Client: What is the target?

Consultant: It is a bacterial antitoxin of the HicB family, or possibly one domain of it.

Target sequence: MNRIYPAIFTKEETGKYAVEFPDLQGCFTCGDSFDEAMKNASEALGLYLISALEDNEDIPNATNIKEIKCMKNELVTYVVADMENNQDYRNKTVTIPIWLDTIAQKQKINFSSTLREALISKIV

Client: I'm starting from this 85-residue minibinder: MKKIKRFKTLEEAFEFLKEELPELSDEILEKLKSLASSSEKVRKAFLRAMDILARLIEKNPSFSSDLGLRFVELIAPTLKRMAKQ

Predicted complex (target, then binder):
Amino acid sequence: MNRIYPAIFTKEETGKYAVEFPDLQGCFTCGDSFDEAMKNASEALGLYLISALEDNEDIPNATNIKEIKCMKNELVTYVVADMENNQDYRNKTVTIPIWLDTIAQKQKINFSSTLREALISKIV
Amino acid sequence: MKKIKRFKTLEEAFEFLKEELPELSDEILEKLKSLASSSEKVRKAFLRAMDILARLIEKNPSFSSDLGLRFVELIAPTLKRMAKQ
């Protein structure tokens, strides 16, 4: 799944920044500075992608940054989605062989993170 | 369990806006309501923008009401362009 999209950062007269994603309708944010706007853009992009996946909606491909027309008060750059802070979690009940459970507990393996990483690796 | 705020109805989203950004003018709220009701495409885009705003406010204590007001002011022109398409 692509996690990187171009965003347009528009510097306002106040010195604040407005952010929009040309490929993603409804994905907006802003910030008091460029650094804050970038952080907020990463979080907004992450939330957009997660909600689109939960809704089983097609996610547009990212446009090449060179194809985006930029005005004099605009800066276009890539933003990486922050997926970590925008997730809801569910409990799942699973069963595993007793010998495997015994070893995993002795090694203090985190079951939840191990399952998540394995699932992520399978949903290419 | 932590849960991401998702707005399901326009009423929920506008109640949120009135509560969190009481300085929004009735004129802006009326424009947004008209635009968000104009099509399902625009309604979905508006609700997603509100989901993003709510999450940003929740996760960023320094996210000021001035930025929230600016966020809402940015939405209307874009929603208007979408409604014409």

Where does it sit?

Consultant: On a site combining a strand surface around target Phe28 and Cys30, a helix carrying Leu47 and Tyr48, and a loop around Asn86, with acidic residues along the edges. The binder uses its third and fourth helices and its N-terminal loop. All structures and binding outcomes here are computed predictions, not measurements.

Client: One candidate combines binder mutations Ala45Tyr, Asp51Ala, Asn60Gly and Leu67Lys. The first three positions only graze the target, while Leu67 rests on target Cys30, Gly31 and Asp32. Is it predicted to be better, worse or tied?

Consultant: Worse. It has no reliable modelled pose, so contacts cannot single out a cause. The starting design remains the baseline, the best so far.

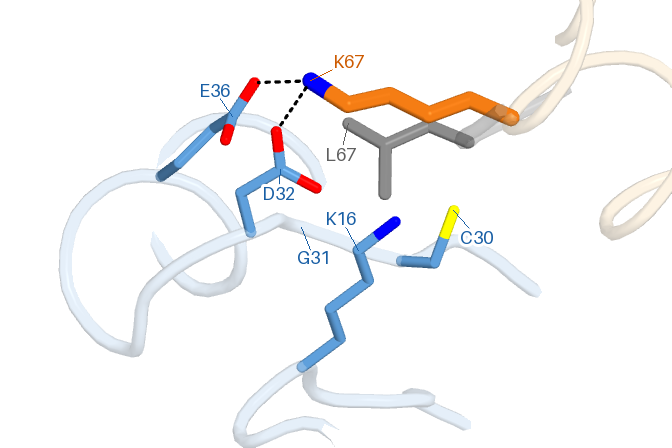
Leu67Lys near target Cys30, Gly31 and Asp32, with the old side chain gray, the new one orange and target residues blue. In every panel, a dashed line is a polar contact in that particular model; the text follows the consensus of the predictions, so the two can differ.

Client: Ala49 only brushes target Gly26 and Phe28. Would Ala49Gln make predicted binding worse or better?

Consultant: Better, so it enters the baseline. Glutamine lies against both residues and hydrogen-bonds to the Gly26 backbone, probably filling space that alanine leaves empty. Binder Gln85 also gains a hydrogen bond to target Gln25.

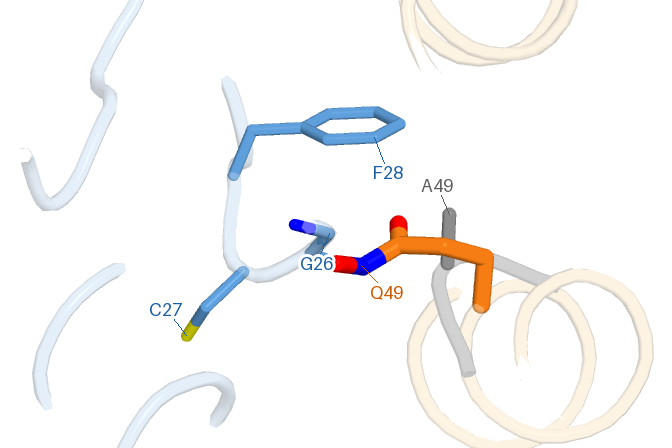
Ala49Gln beside target Gly26, Cys27 and Phe28.

Client: With Gln49 making those contacts, does Gln49Arg do anything to predicted binding?

Consultant: Yes, it weakens it greatly, and no dependable pose emerges. Arginine may be too long, or its charge too costly to bury beside target Phe28. Gln49 stays.

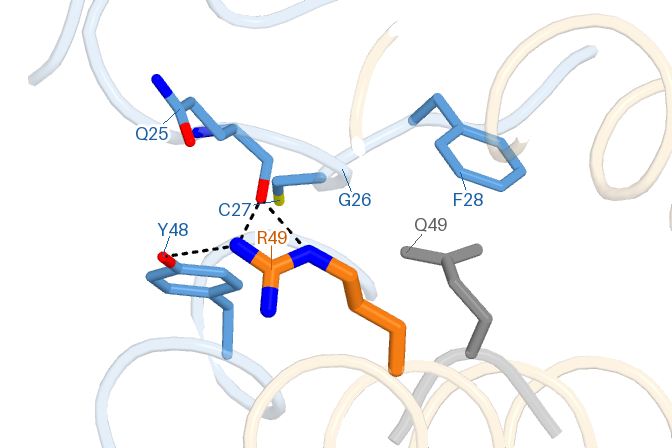
Gln49Arg near target Gly26, Phe28 and Tyr48.

Client: Leu67 now sits against target Cys30 and Gly31. Is Leu67Met predicted to be a stronger binder?

Consultant: No, a weaker one. Methionine keeps both contacts and adds target Lys16 and Asp32, but touching more need not mean fitting better. Leucine's less flexible, branched shape may suit this spot.

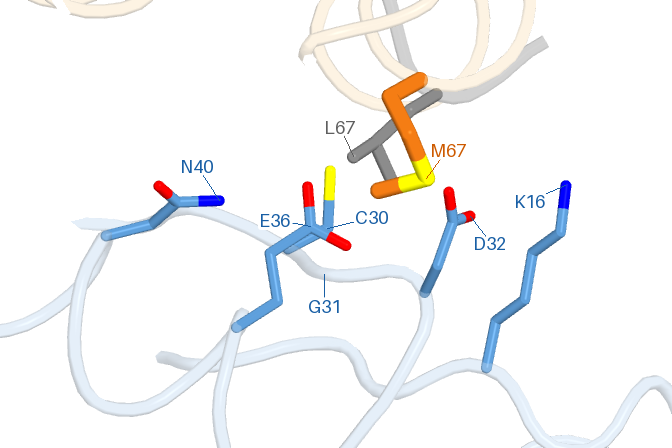
Leu67Met among target Lys16, Cys30, Gly31 and Asp32.

Client: Take that same leucine together with Phe71, which covers target Phe28, Thr29 and Cys30. True or false: Leu67His with Phe71Met would boost predicted affinity.

Consultant: False; it goes down. His67 hydrogen-bonds to target Asp32 but leaves Gly31, and Met71 no longer reaches Phe28. Poorer nonpolar coverage of the strand is a plausible cause, though either mutation could be responsible.

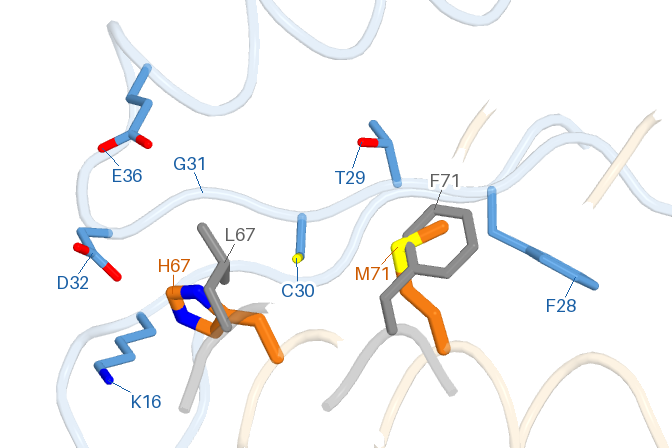
Leu67His and Phe71Met over target Phe28, Cys30 and Asp32.

Client: What about Lys2Tyr, Ile4Thr, Leu67Lys and Gln85Asn? On the target, Lys2 skims Asp88, Ile4 contacts Asn86, Gln87 and Asp88, Leu67 covers Cys30 and Gly31, and Gln85 hydrogen-bonds to Gln25. How would you tag the prediction?

Consultant: Worse. Tyr2 adds little, Thr4 gains target Ile50 and Ser51, and Asn85 loses the hydrogen bond. Lys67 trades its strand contacts for salt bridges to target Asp32 and Glu36. Those may not repay the lost packing, but the four effects are entangled.

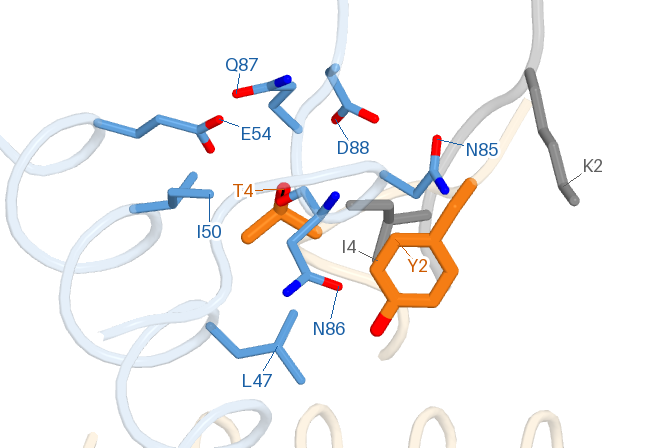
Ile4Thr and Lys2Tyr near target Ile50, Asn86 and Asp88, with the old binder laid onto the new pose.

Client: Ile75 leans on target Phe28. Hypothetically, would Ile75Met help or hurt?

Consultant: It is predicted to help, and joins the baseline. Its partner is still just Phe28, so the contacts don't explain the gain. Perhaps the unbranched chain settles better against the ring.

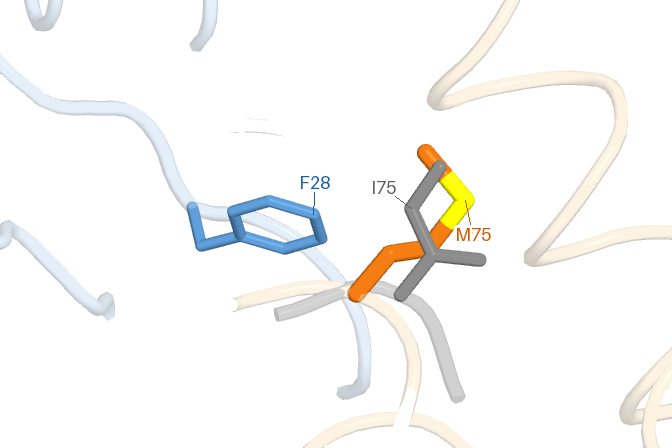
Ile75Met against target Phe28.

Client: Next are Ile4Lys, Gln49Met, Arg70Lys and Leu74Ser. On the target, Ile4 touches Gln87, Gln49 meets Gly26 and Phe28, Arg70 pairs with Glu12 and touches Cys30, and Leu74 spans Ala18, Phe28 and Cys30. Does predicted binding change?

Consultant: Yes, it weakens sharply. Met49 keeps its partners, but Lys4 only grazes target Asp88, Lys70 retains just the salt bridge, and Ser74 retains just Phe28. Binder Phe71 also slips off target Cys30. Uncovering that nonpolar patch may be the cost, though no mutation is isolated.

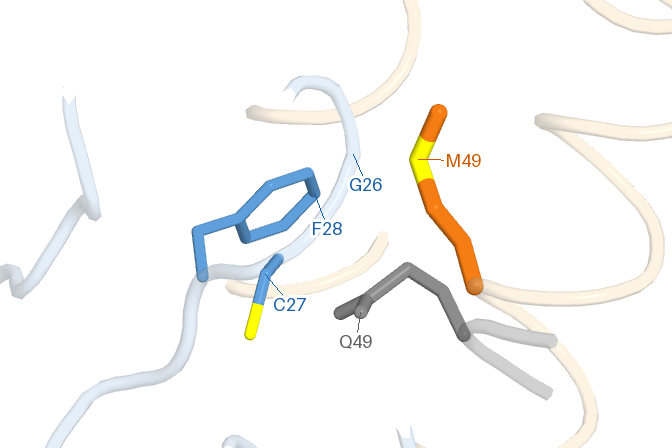
Gln49Met beside target Gly26, Cys27 and Phe28.

Client: Ile4 touches target Gln87, while Arg55 forms a salt bridge with target Glu43 and hydrogen bonds with Asn85 and Asn86. Is the candidate with Ile4Met and Arg55Phe stronger?

Consultant: No, it is expected to bind about as well, so the baseline stands. Both new side chains reach target Leu47, and Phe55 also lies against arginine's former partners. Nonpolar packing may offset the lost polar bonds.

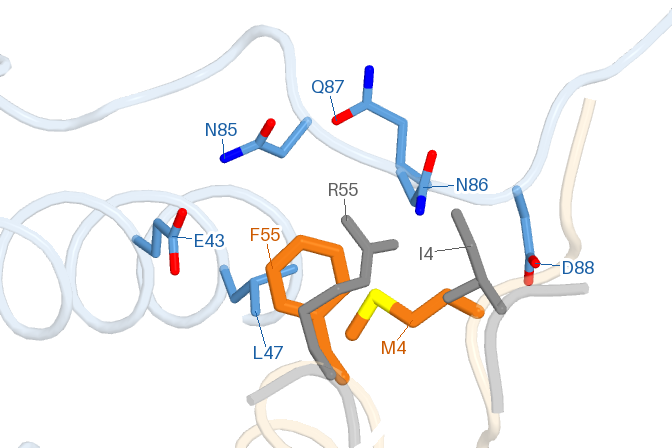
Arg55Phe and Ile4Met around target Glu43, Leu47 and Asn86.

Client: Consider Ile4Tyr, Phe63Leu, Arg70Lys and Arg81Lys. On the target, Ile4 meets Gln87, Phe63 meets Cys30 and Asn40, Arg70 engages Glu12 and Cys30, and Arg81 pairs with Glu20. True or false: predicted affinity rises.

Consultant: False; it falls. Tyr4 only skims target Asp88, Leu63 and Lys81 lose steady contact, and Lys70 holds Glu12 alone. The shorter side chains may simply fall short, since lysine keeps arginine's charge but not its reach.

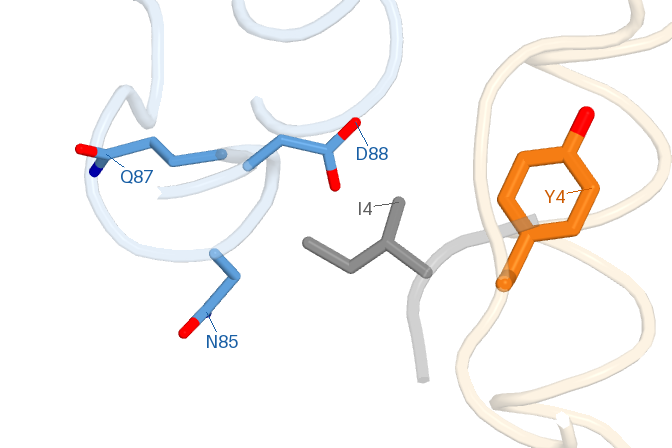
Ile4Tyr near target Asn85, Gln87 and Asp88.

Client: Leu56 nestles against target Asn40 and Glu43. Is the prediction for Leu56Tyr better, worse or a tie?

Consultant: Far worse. Tyrosine hydrogen-bonds to target Glu36 and keeps Asn40, but leaves Glu43, and binder Arg55 loses its packing there too. The ring is probably too bulky for this spot.

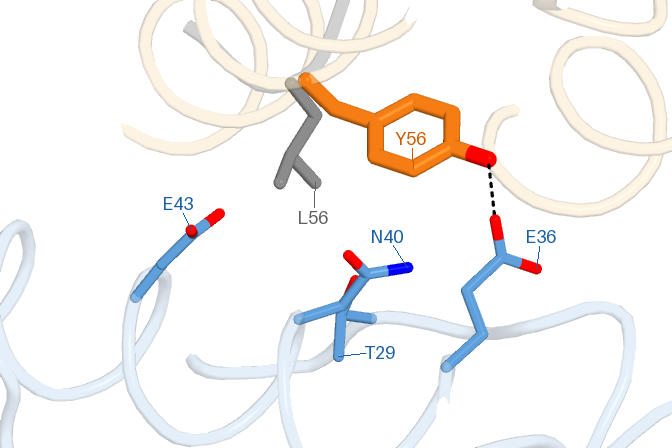
Leu56Tyr among target Glu36, Asn40 and Glu43.

Client: Now Asp51Gly, Arg55Phe, Arg70His and Thr78Val. On the target, Asp51 grazes Leu47, Arg55 bonds to Glu43, Asn85 and Asn86, Arg70 engages Glu12 and Cys30, and Thr78 touches Phe28. Would the modelled binding be worse or better?

Consultant: Better, and all four are carried forward. Gly51 makes no steady contact, and Phe55 covers target Glu43, Leu47 and Asn85. His70 hydrogen-bonds to target Glu12 and rests on Lys16 and Cys30, while Val78 meets Gly26 and Phe28. Less charge near Leu47 and more nonpolar surface at Phe28 could both help, but the credit is shared.

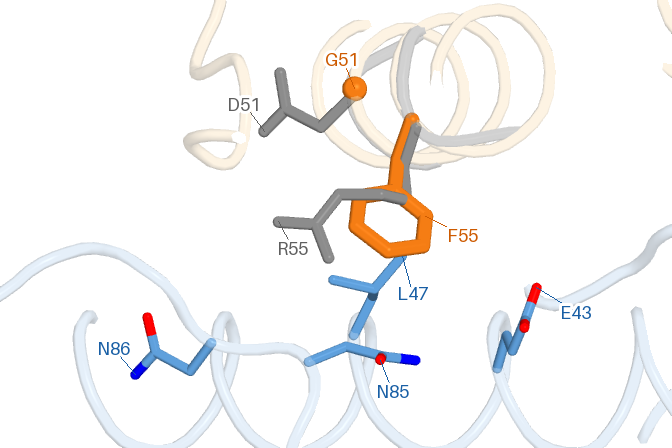
Arg55Phe and Asp51Gly near target Glu43, Leu47 and Asn85.

Client: Ile4 now touches target Leu47 and Asn86, while Pro77 has no lasting target contact. Do Ile4Met and Pro77Glu affect predicted binding?

Consultant: Yes, they strengthen it, and both enter the baseline. Met4 keeps those partners and adds a backbone hydrogen bond to Asn86. Glu77 stays off the target, but removing proline may steady the fourth helix. Ile4Met was also in an earlier tie, so it cannot claim the gain alone.

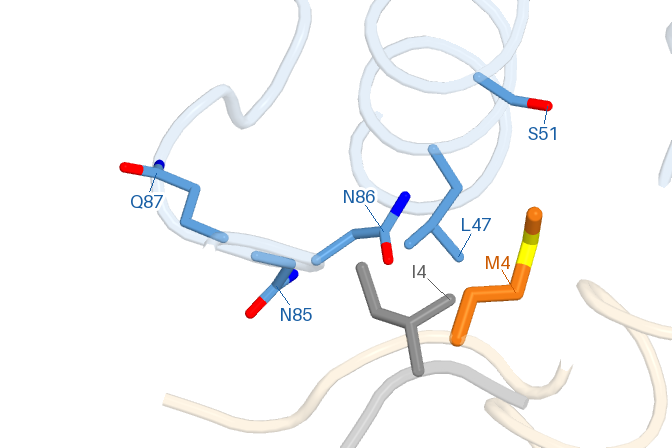
Ile4Met near target Leu47, Asn85 and Asn86.

Client: Ile52 fits against target Ala44, Leu47 and Tyr48. Does Ile52Met give a stronger binder?

Consultant: No, it is predicted to be weaker. Methionine keeps Ala44 and Leu47 but loses Tyr48. Isoleucine's branch probably fills this nonpolar hollow better.

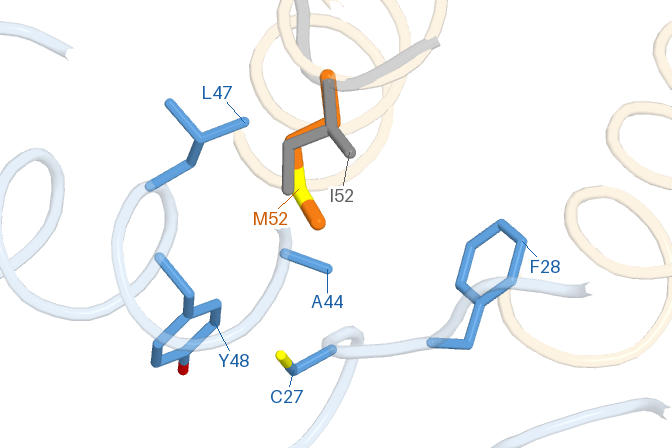
Ile52Met among target Ala44, Leu47 and Tyr48.

Client: Arg48 lies along target Tyr48, Ser51 and Ala52, hydrogen-bonds to Ser51 and forms salt bridges with Asp55 and Glu57. True or false: Arg48Lys would raise predicted affinity.

Consultant: False; it drops. Lysine keeps only target Tyr48 and Glu57. Arginine's broad, flat tip can bond to several partners at once, which likely matters beyond its charge.

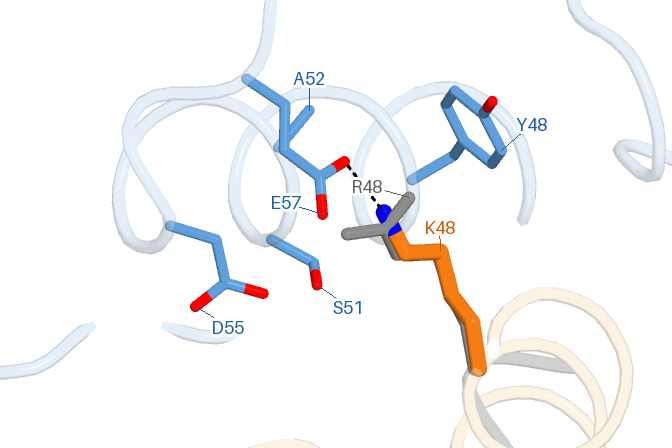
Arg48Lys near target Tyr48, Ser51, Asp55 and Glu57.

Client: Gly68 makes no steady contact with the target. Which tag fits Gly68Met?

Consultant: A predicted tie. Methionine doesn't engage the target either, so the baseline keeps glycine.

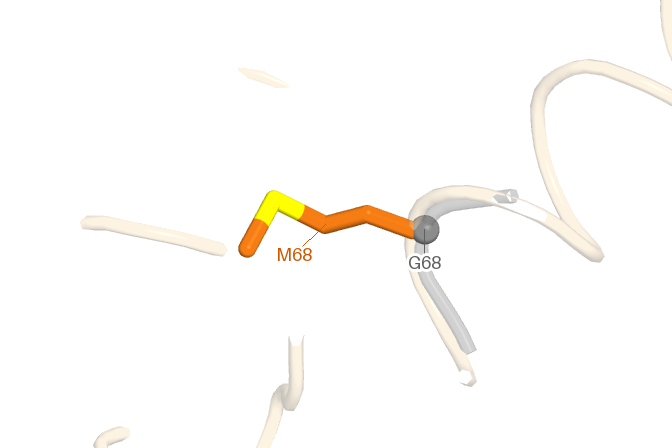
Gly68Met, with no target residue close enough to draw.

Client: Ile57 also has no consistent target partner. Would Ile57Phe improve or worsen predicted binding?

Consultant: Neither, so it is not kept. Phenylalanine finds no partner. Binder Asn60 and Ser62 gain hydrogen bonds to target Asn40 and Glu36, while binder Met1 leaves target Tyr89, with no net benefit.

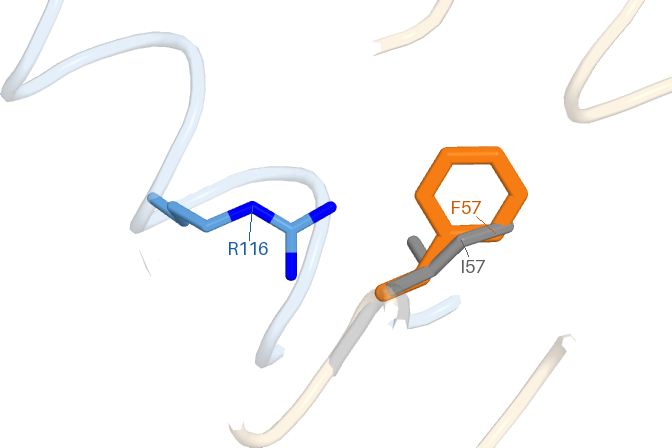
Ile57Phe with target Arg116, the old binder laid onto the new pose.

Client: Which design is best overall?

Consultant: The one carrying Ile4Met, Ala49Gln, Asp51Gly, Arg55Phe, Arg70His, Ile75Met, Pro77Glu and Thr78Val. It is predicted to bind far better than the start, with a confidently modelled interface.

Final sequence: MKKMKRFKTLEEAFEFLKEELPELSDEILEKLKSLASSSEKVRKAFLRQMGILAFLIEKNPSFSSDLGLHFVELMAEVLKRMAKQ

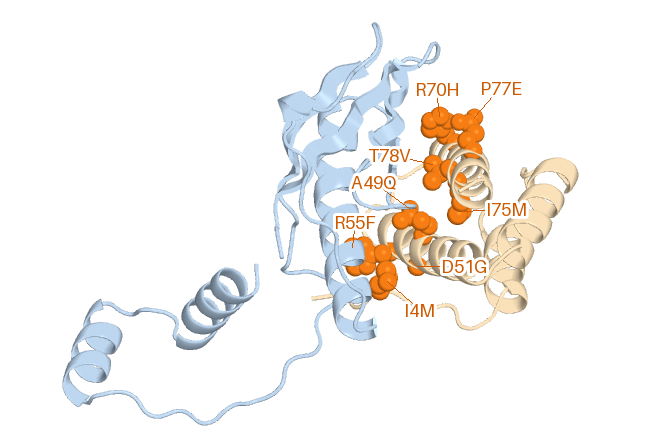
The final complex, with the target pale blue, the binder pale orange and side chains that differ from the start as orange spheres.

Client: So what does this target want from a binder?

Consultant: The predictions favor close, mostly nonpolar coverage of two patches. On the strand surface around target Phe28 and Cys30, that means binder Leu67, Phe71, Leu74, Met75 and Val78, with neutral Gln49 beside Gly26. Around target Leu47, it means branched Ile52, flanked by Met4 and Phe55.

At the edges, they favor polar partners for the target's acids: binder Arg48 for Asp55 and Glu57, His70 for Glu12, and Arg81 for Glu20. Support is most direct for binder positions 48, 49, 52, 56, 67 and 75, each changed alone.

They disfavor arginine at binder position 49, tyrosine at 56, lysine at 48 and methionine at 52 or 67. Giving up strand coverage for polar bonds also looks unfavorable, and extra bulk at 57 or 68, away from the interface, brings no predicted gain.